Mutational analysis of a lysozyme minibinder

The target is a lysozyme from Hyphomicrobiales.

Target sequence: MDDDLLNLIRKHEGFRASAYRDTRGYLTIGYGRLIDARRGGGITRQEAEFLLAGDTKRAEATVRALYHGADGFTAARYNALVSMAFNLGRGGMRRFTNMSAAIACNDWELAADEALNSVWARQVPARAHEIARALRGS

Starting binder sequence: MIFEEKPIKVKVGDREETLKAKVERLYKKGGRYIFAAKVINEKGQEIPIYAIASEKGIKAALGNGDLKISEEDKELAKEAAKKLAKEVVKELQ

Predicted structure:
Amino acid sequence: MDDDLLNLIRKHEGFRASAYRDTRGYLTIGYGRLIDARRGGGITRQEAEFLLAGDTKRAEATVRALYHGADGFTAARYNALVSMAFNLGRGGMRRFTNMSAAIACNDWELAADEALNSVWARQVPARAHEIARALRGS
Amino acid sequence: MIFEEKPIKVKVGDREETLKAKVERLYKKGGRYIFAAKVINEKGQEIPIYAIASEKGIKAALGNGDLKISEEDKELAKEAAKKLAKEVVKELQ
């Protein structure tokens, strides 16, 4: 990897953390990466896997920050909560106060019920049902 | 009255303390009452506690937060929250 070349490209393209429109109106991100499907833009599977790893670690951090007992969860319950946090983010996950109380008190039936008792569950019913089943553990 | 801070006398083992306890949120669903409570022990530490009251009894657990308190002080706070939850359920019935 030639550092002088990369530095030149970084200088010419600039870094943008959020999507923006280039001079021709096409969606672009990062160091000039075209992501607009109208011009064949996007990311590769390898790039998506790299992002997935980081995004999943962020979701795990959310679960561990909200649920001090996370080390004692079954794998199914832990993974379900991480998947939920991945979808909702920390702010969205924090709004599930009754589910959090249920989890803290080791009441997984109530936790599953309160996950389903939400606008989120109405918006993504198949995903919410899978998550609730995993929380119950049966 | 339900949301007022109350002195709660508790005993765990040989220790007996009076803690101040207050329900901050209460939610009723089906046969369950879900409490978020705050307990203040004799050392002045504020301890968030969740409690769930049902026909099977009352469970309590530490809420969110980074708490540097002894296991005995945690158990006293849970008992205070359970006692408060029991009193509140009785008043609602």

All structures and effects on binding described here come from computational prediction, and none from laboratory measurement.

The starting binder is the first template, the best design so far, on which each variant is built and judged. Mutating its Ala61 to Gly would seem to leave predicted affinity about where it was. This strand alanine rests against the target's helical Ala104 and Cys105, which glycine hardly reaches. The methyl group appears dispensable, and the template keeps alanine.

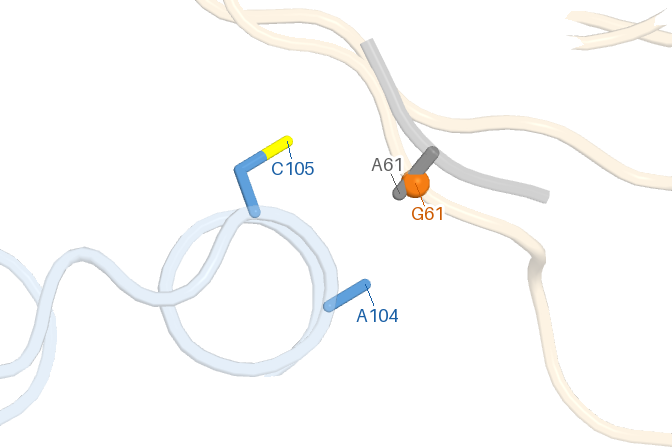
Ala61 to Gly beside target Ala104 and Cys105, with the old side chain in gray, the new in orange and target residues in blue. The close-ups each come from a single predicted structure, whose polar contacts are dashed; the discussion ignores those that don't recur across predictions.

Ile34 to Asn makes a far weaker binder in the prediction. Isoleucine extends from a strand to meet target Asn98 and Leu110, whereas the variant cannot be placed reliably on the target. A polar amide probably makes a poor partner for that leucine, and isoleucine stays.

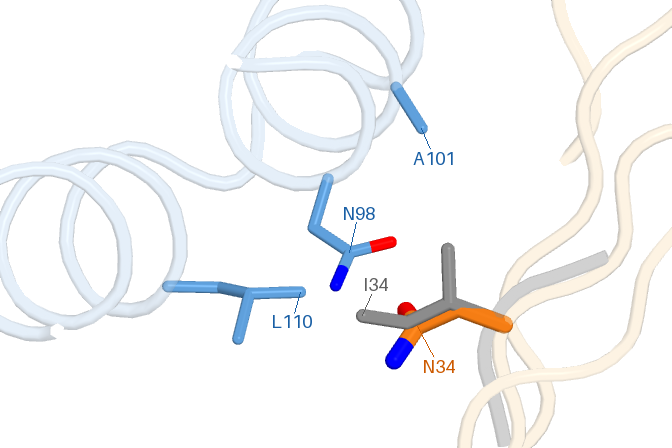
Ile34 to Asn, overlaid on the template's pose, with target Asn98, Ala101 and Leu110.

Computed binding strength for the Asn64 to Lys variant is higher than for the template. In this binder loop, asparagine only grazes target Leu66 and His68, and lysine is just as loosely associated with them and with target Ala65. The backbone of binder Gly65 also loses a hydrogen bond to target His68. These contacts do not explain the gain, but the variant becomes the template.

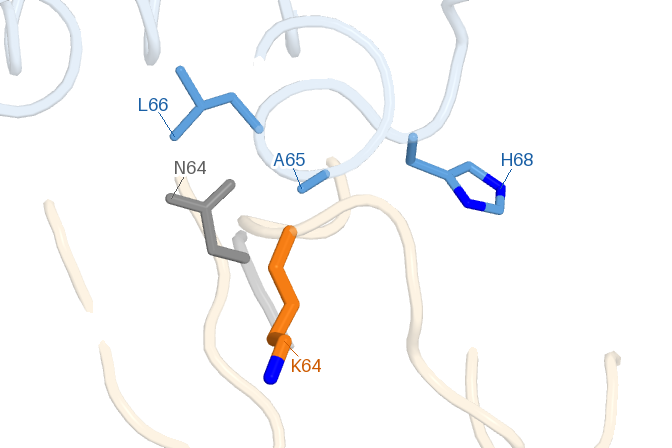
Asn64 to Lys near target Ala65, Leu66 and His68.

It would seem that Ile52 to Thr lowers predicted affinity. The strand isoleucine lies against target Cys105. Threonine keeps that contact, reaches target Leu110 and hydrogen bonds to target Asp107, but the binder shifts. Binder Tyr27 and Arg32 find new contacts, while the salt bridges from binder Lys29 to target Glu114 and from binder Arg32 to target Asp107 break. The gains may not repay those losses, and the mutation is dropped.

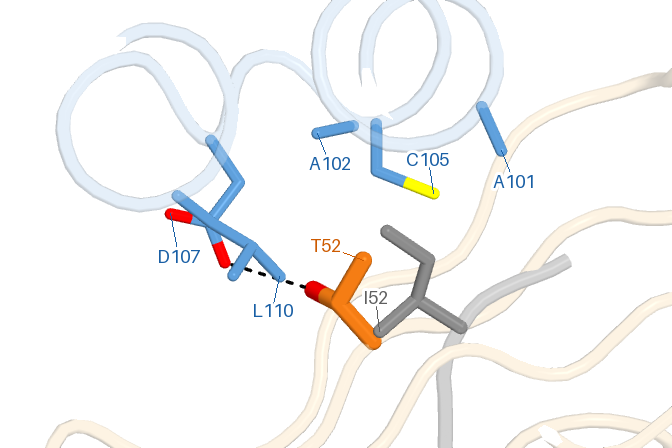
Ile52 to Thr among target Ala101, Ala102, Cys105, Asp107 and Leu110.

Lys74 to Ile yields a binder that is predicted to be stronger. Either side chain, on a binder helix, only skims target His68, and binder Tyr50 loses its contact with target Ala104, so the interface offers no clear reason. Ile74 joins Lys64 in the template.

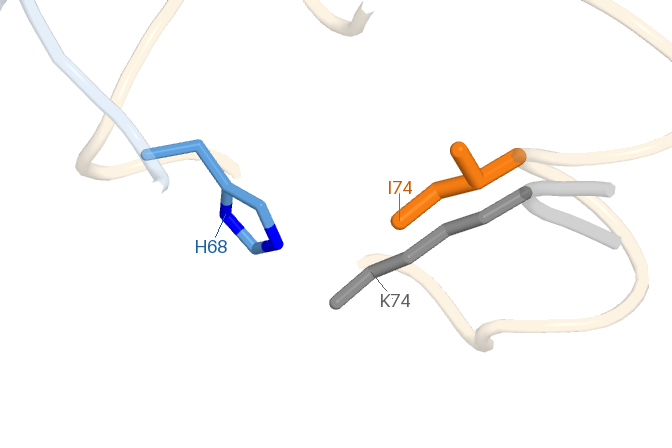
Lys74 to Ile near target His68.

For the Gly65 to Tyr variant, modelled binding strength falls far below the template's. The loop glycine forms a backbone-to-backbone hydrogen bond with target Ala65, while tyrosine leans on target His68 instead. Binder Leu62 parts from that histidine, binder Asp66 parts from target Ala65, and the salt bridge of binder Lys29 is lost. The loop probably needs the smallness or backbone freedom of glycine, which is retained.

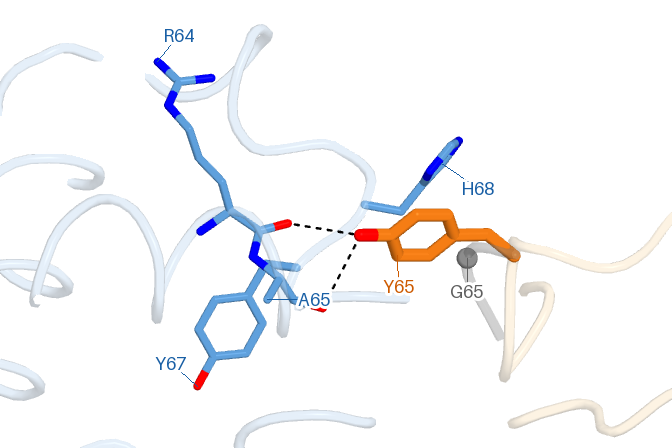
Gly65 to Tyr, with the template overlaid on the new pose, beside target Arg64, Ala65, Tyr67 and His68.

Lys59 to Arg appears to leave computed affinity essentially unchanged. From this strand position both residues lie against target Cys105, although only lysine hydrogen bonds to its backbone. Either long, positive side chain seems to serve, and the template keeps lysine.

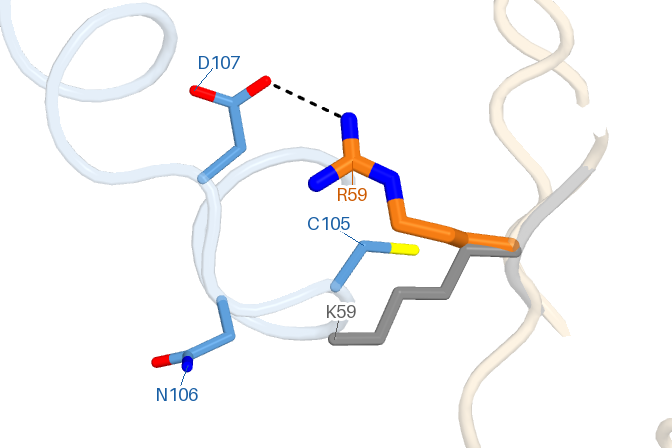
Lys59 to Arg beside target Cys105, Asn106 and Asp107.

Lys64 to His leaves the design a much weaker binder in the model. Where lysine only brushes the target, histidine settles against target Leu66 and Tyr67 and hydrogen bonds to the leucine's backbone. Binder Gly63 gains a backbone hydrogen bond to target His68, but binder Gly65 and Asp66 lose their hold on target Ala65. The new contacts may draw the loop out of a better arrangement, and lysine stays.

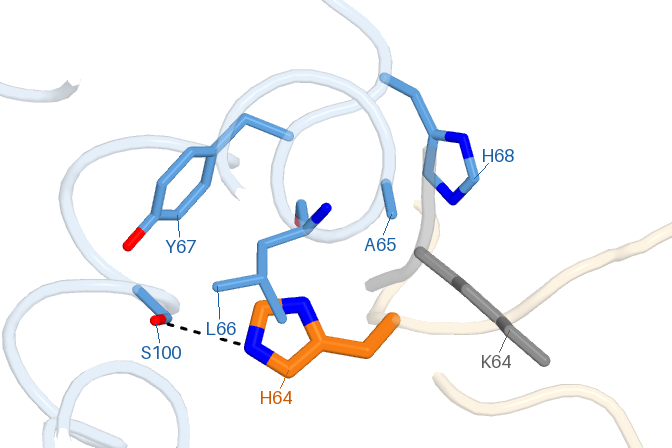
Lys64 to His with target Ala65, Leu66, Tyr67 and His68.

With Arg32 to Tyr and Gly65 to Leu together, predicted binding strength is far lower than for the template. At strand position 32, tyrosine preserves the contact with target Leu110 but cannot replace the salt bridge to target Asp107. Leucine in the loop loses the backbone bond to target Ala65 and finds no stable partner. Either loss could be responsible, and neither mutation is kept.

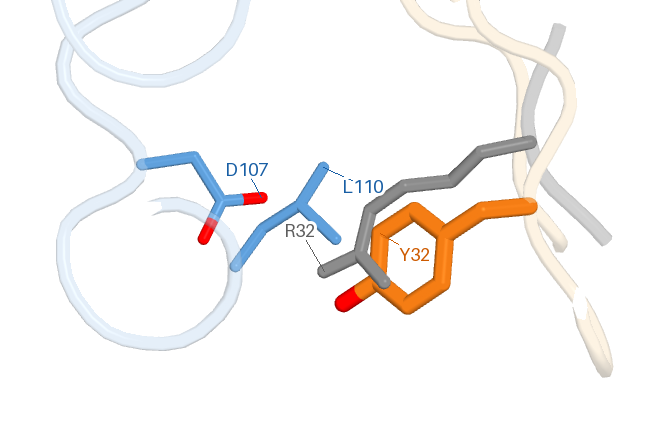
Arg32 to Tyr beside target Asp107 and Leu110.

It would seem that Gly63 to Ile lowers modelled affinity sharply. Both residues make only glancing contact around target Leu66, yet elsewhere binder Arg25 leaves target Thr97 and binder Ile34 leaves target Asn98. A branched side chain may restrict this loop and alter how the binder sits. Glycine remains.

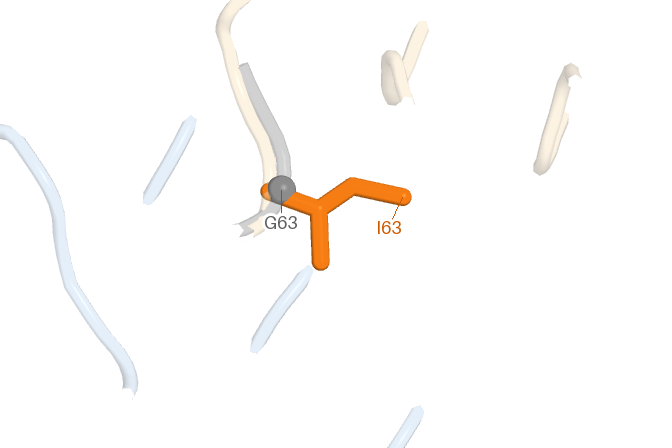
Gly63 to Ile, with no target residue near enough to be drawn.

Combining Leu62 to Gln with Ile74 to Thr gives a binder expected to be far weaker. The strand leucine rests on target His68, which glutamine scarcely reaches, and threonine loses even the faint contact that isoleucine has with it. Both mutations trade hydrophobic side chains for polar ones, but their effects cannot be separated here. Both are dropped.

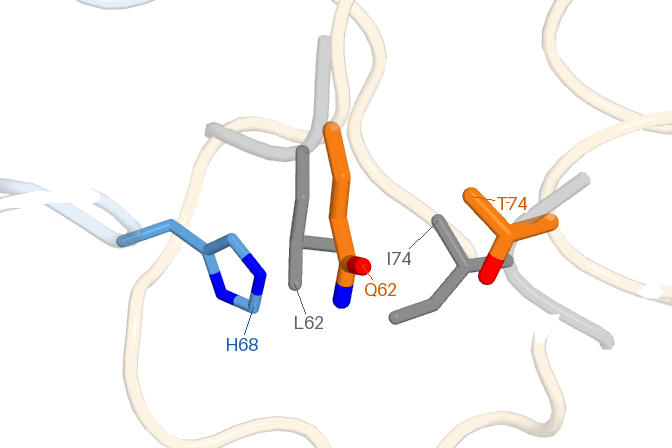
Leu62 to Gln and Ile74 to Thr near target His68.

Computed binding for the Ile52 to Trp variant is much weaker than for the template. Isoleucine fits against target Cys105, but with tryptophan no dependable arrangement of the complex emerges, perhaps because the ring is too large. Since the smaller, polar threonine also does worse, the site seems to suit a medium hydrophobic residue, and isoleucine is retained.

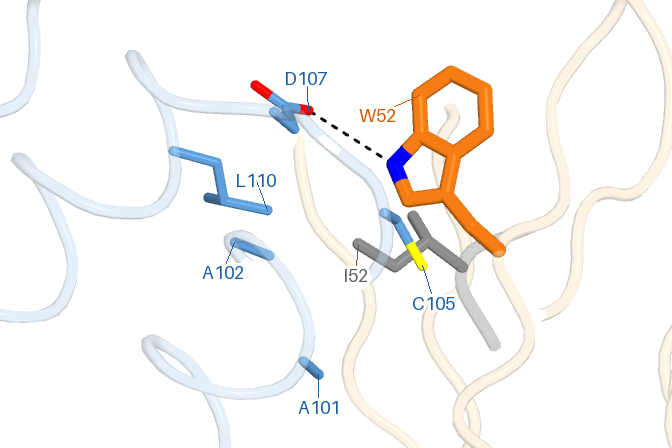
Ile52 to Trp among target Ala101, Ala102, Cys105, Asp107 and Leu110.

Returning Lys64 to Asn appears to reduce predicted affinity. Both residues stay at the fringe of target Ala65 and His68, and binder Tyr50 regains target Ala104. The contacts again give no explanation, but the preference for lysine holds with either residue tried so far alone at binder position 74, and Lys64 stays.

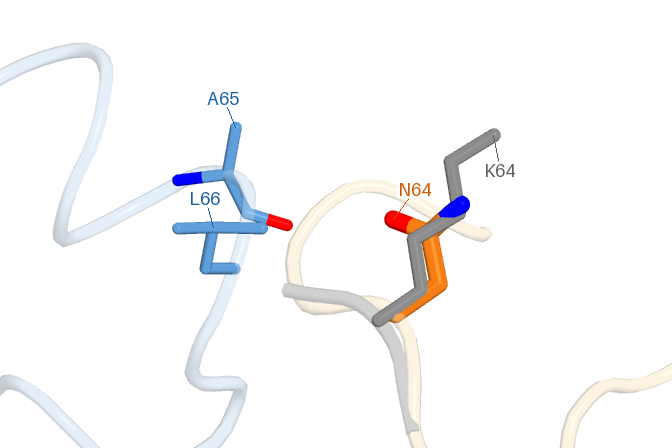
Lys64 to Asn near target Ala65 and Leu66.

Tyr50 to Trp makes a weaker binder in the prediction. The strand tyrosine covers the target's helical Ser100 and Ala101, and tryptophan spreads further, onto target Thr97 and Ala104. Wider coverage need not mean a better fit: the larger ring may sit less comfortably, or the hydroxyl may be missed. Tyrosine is kept.

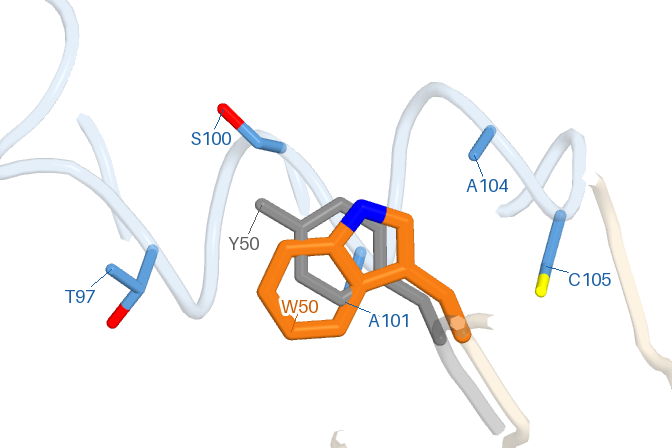
Tyr50 to Trp against target Thr97, Ser100, Ala101 and Ala104.

For the variant pairing Tyr27 to Gly with Arg32 to Val, modelled binding strength is far below the template's. Glycine removes the ring that meets target Asn98, while valine gives up the salt bridge to target Asp107 and most of the contact with target Leu110. Glycine may also destabilize its strand. The loss cannot be assigned to either mutation, and the template stands.

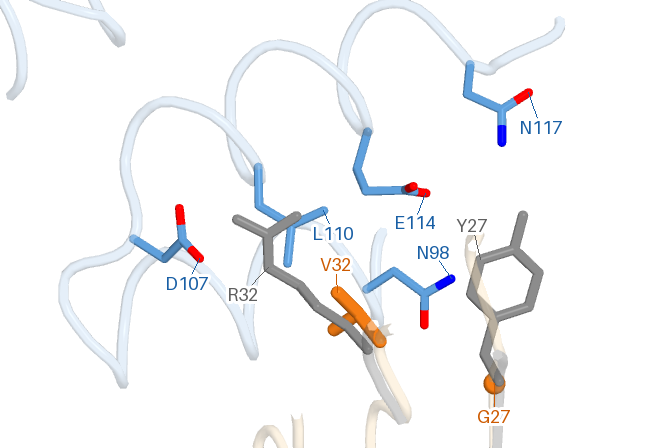
Tyr27 to Gly and Arg32 to Val with target Asn98, Asp107, Leu110, Glu114 and Asn117.

It would seem that Tyr50 to Phe with Ala61 to Leu greatly lowers computed affinity. The original pair covers target Ser100, Ala101, Ala104 and Cys105, but the variant has no trustworthy placement. Leucine may crowd the target helix, or the tyrosine hydroxyl may matter. Neither mutation is tested alone, and neither is carried forward.

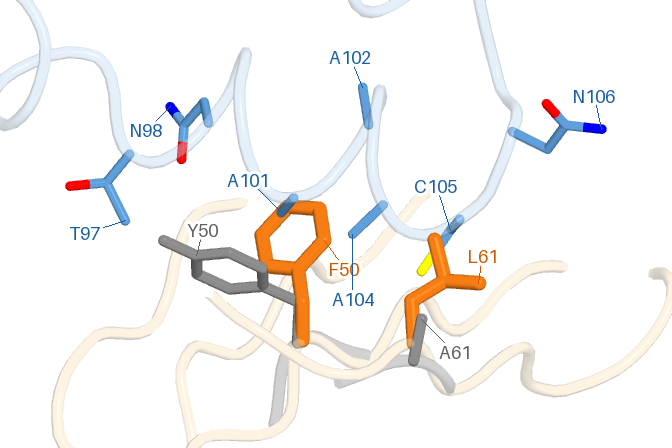
Tyr50 to Phe and Ala61 to Leu, overlaid on the template's pose, with target residues including Thr97, Ala101, Ala104 and Cys105.

Leu62 to Ser leaves a binder predicted to be far weaker. Serine still meets target His68, and binder Tyr50 regains target Ala104, but a small hydroxyl side chain offers the histidine ring little nonpolar surface. This suggests a need for hydrophobic bulk, consistent with the earlier variant containing Gln62. Leucine stays.

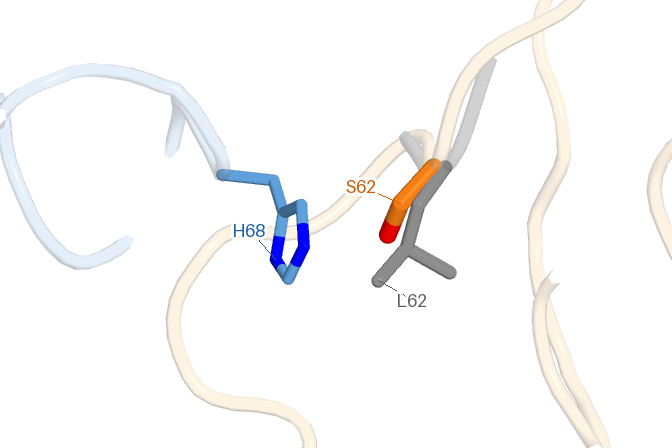
Leu62 to Ser beside target His68.

With Tyr27 to Glu and Ala61 to Gly, predicted binding strength is higher than for the template. Glutamate hydrogen bonds to target Asn98, where tyrosine simply lies against it, and glycine again draws back from target Ala104 and Cys105. Binder Lys29 settles against target Glu114 and binder Tyr50 against target Ala104, while binder Arg25 leaves target Thr97. Gly61 alone is neutral in the starting binder, which points toward Glu27, although the two may act together. Both enter the template.

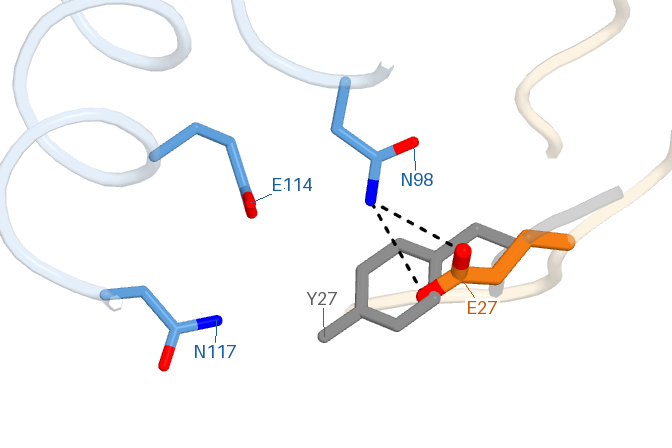
Tyr27 to Glu near target Asn98, Glu114 and Asn117.

This variant is the best design overall. It carries Tyr27 to Glu, Ala61 to Gly, Asn64 to Lys and Lys74 to Ile, and is predicted to bind far better than the starting binder.

Final binder sequence: MIFEEKPIKVKVGDREETLKAKVERLEKKGGRYIFAAKVINEKGQEIPIYAIASEKGIKAGLGKGDLKISEEDIELAKEAAKKLAKEVVKELQ

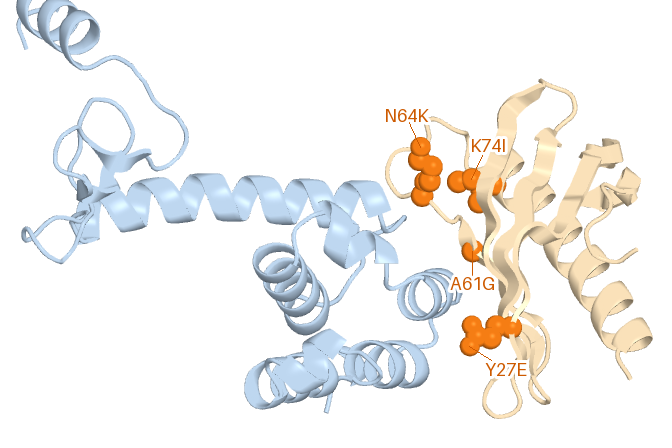
The final complex, with the target in pale blue, the binder in pale orange and side chains that differ from the start as orange spheres.

Against this target, the predictions favor a binder whose strands lay well-sized side chains on the target's helices: Ile34 on target Asn98, Ile52 on target Ala101 and Cys105, and Tyr50 across target Ser100, Ala101 and Ala104, with alanine or glycine at binder position 61. Polar partners complete the patch. Binder Lys29 and Arg32 pair with target Glu114 and Asp107 respectively, binder Arg25 and Glu27 hydrogen bond to target Asn98, and binder position 59 accepts lysine or arginine.

Near target Ala65 and His68, the predictions favor a binder with hydrophobic Leu62 and a loop that keeps Gly63, Gly65 and the latter's backbone hydrogen bond. They also prefer Lys64 and Ile74, for reasons the contacts do not show. They disfavor small polar residues at binder positions 34, 52 and 62, tryptophan at 50 or 52, histidine at 64, and bulky replacements for the loop glycines, even where such changes add contacts.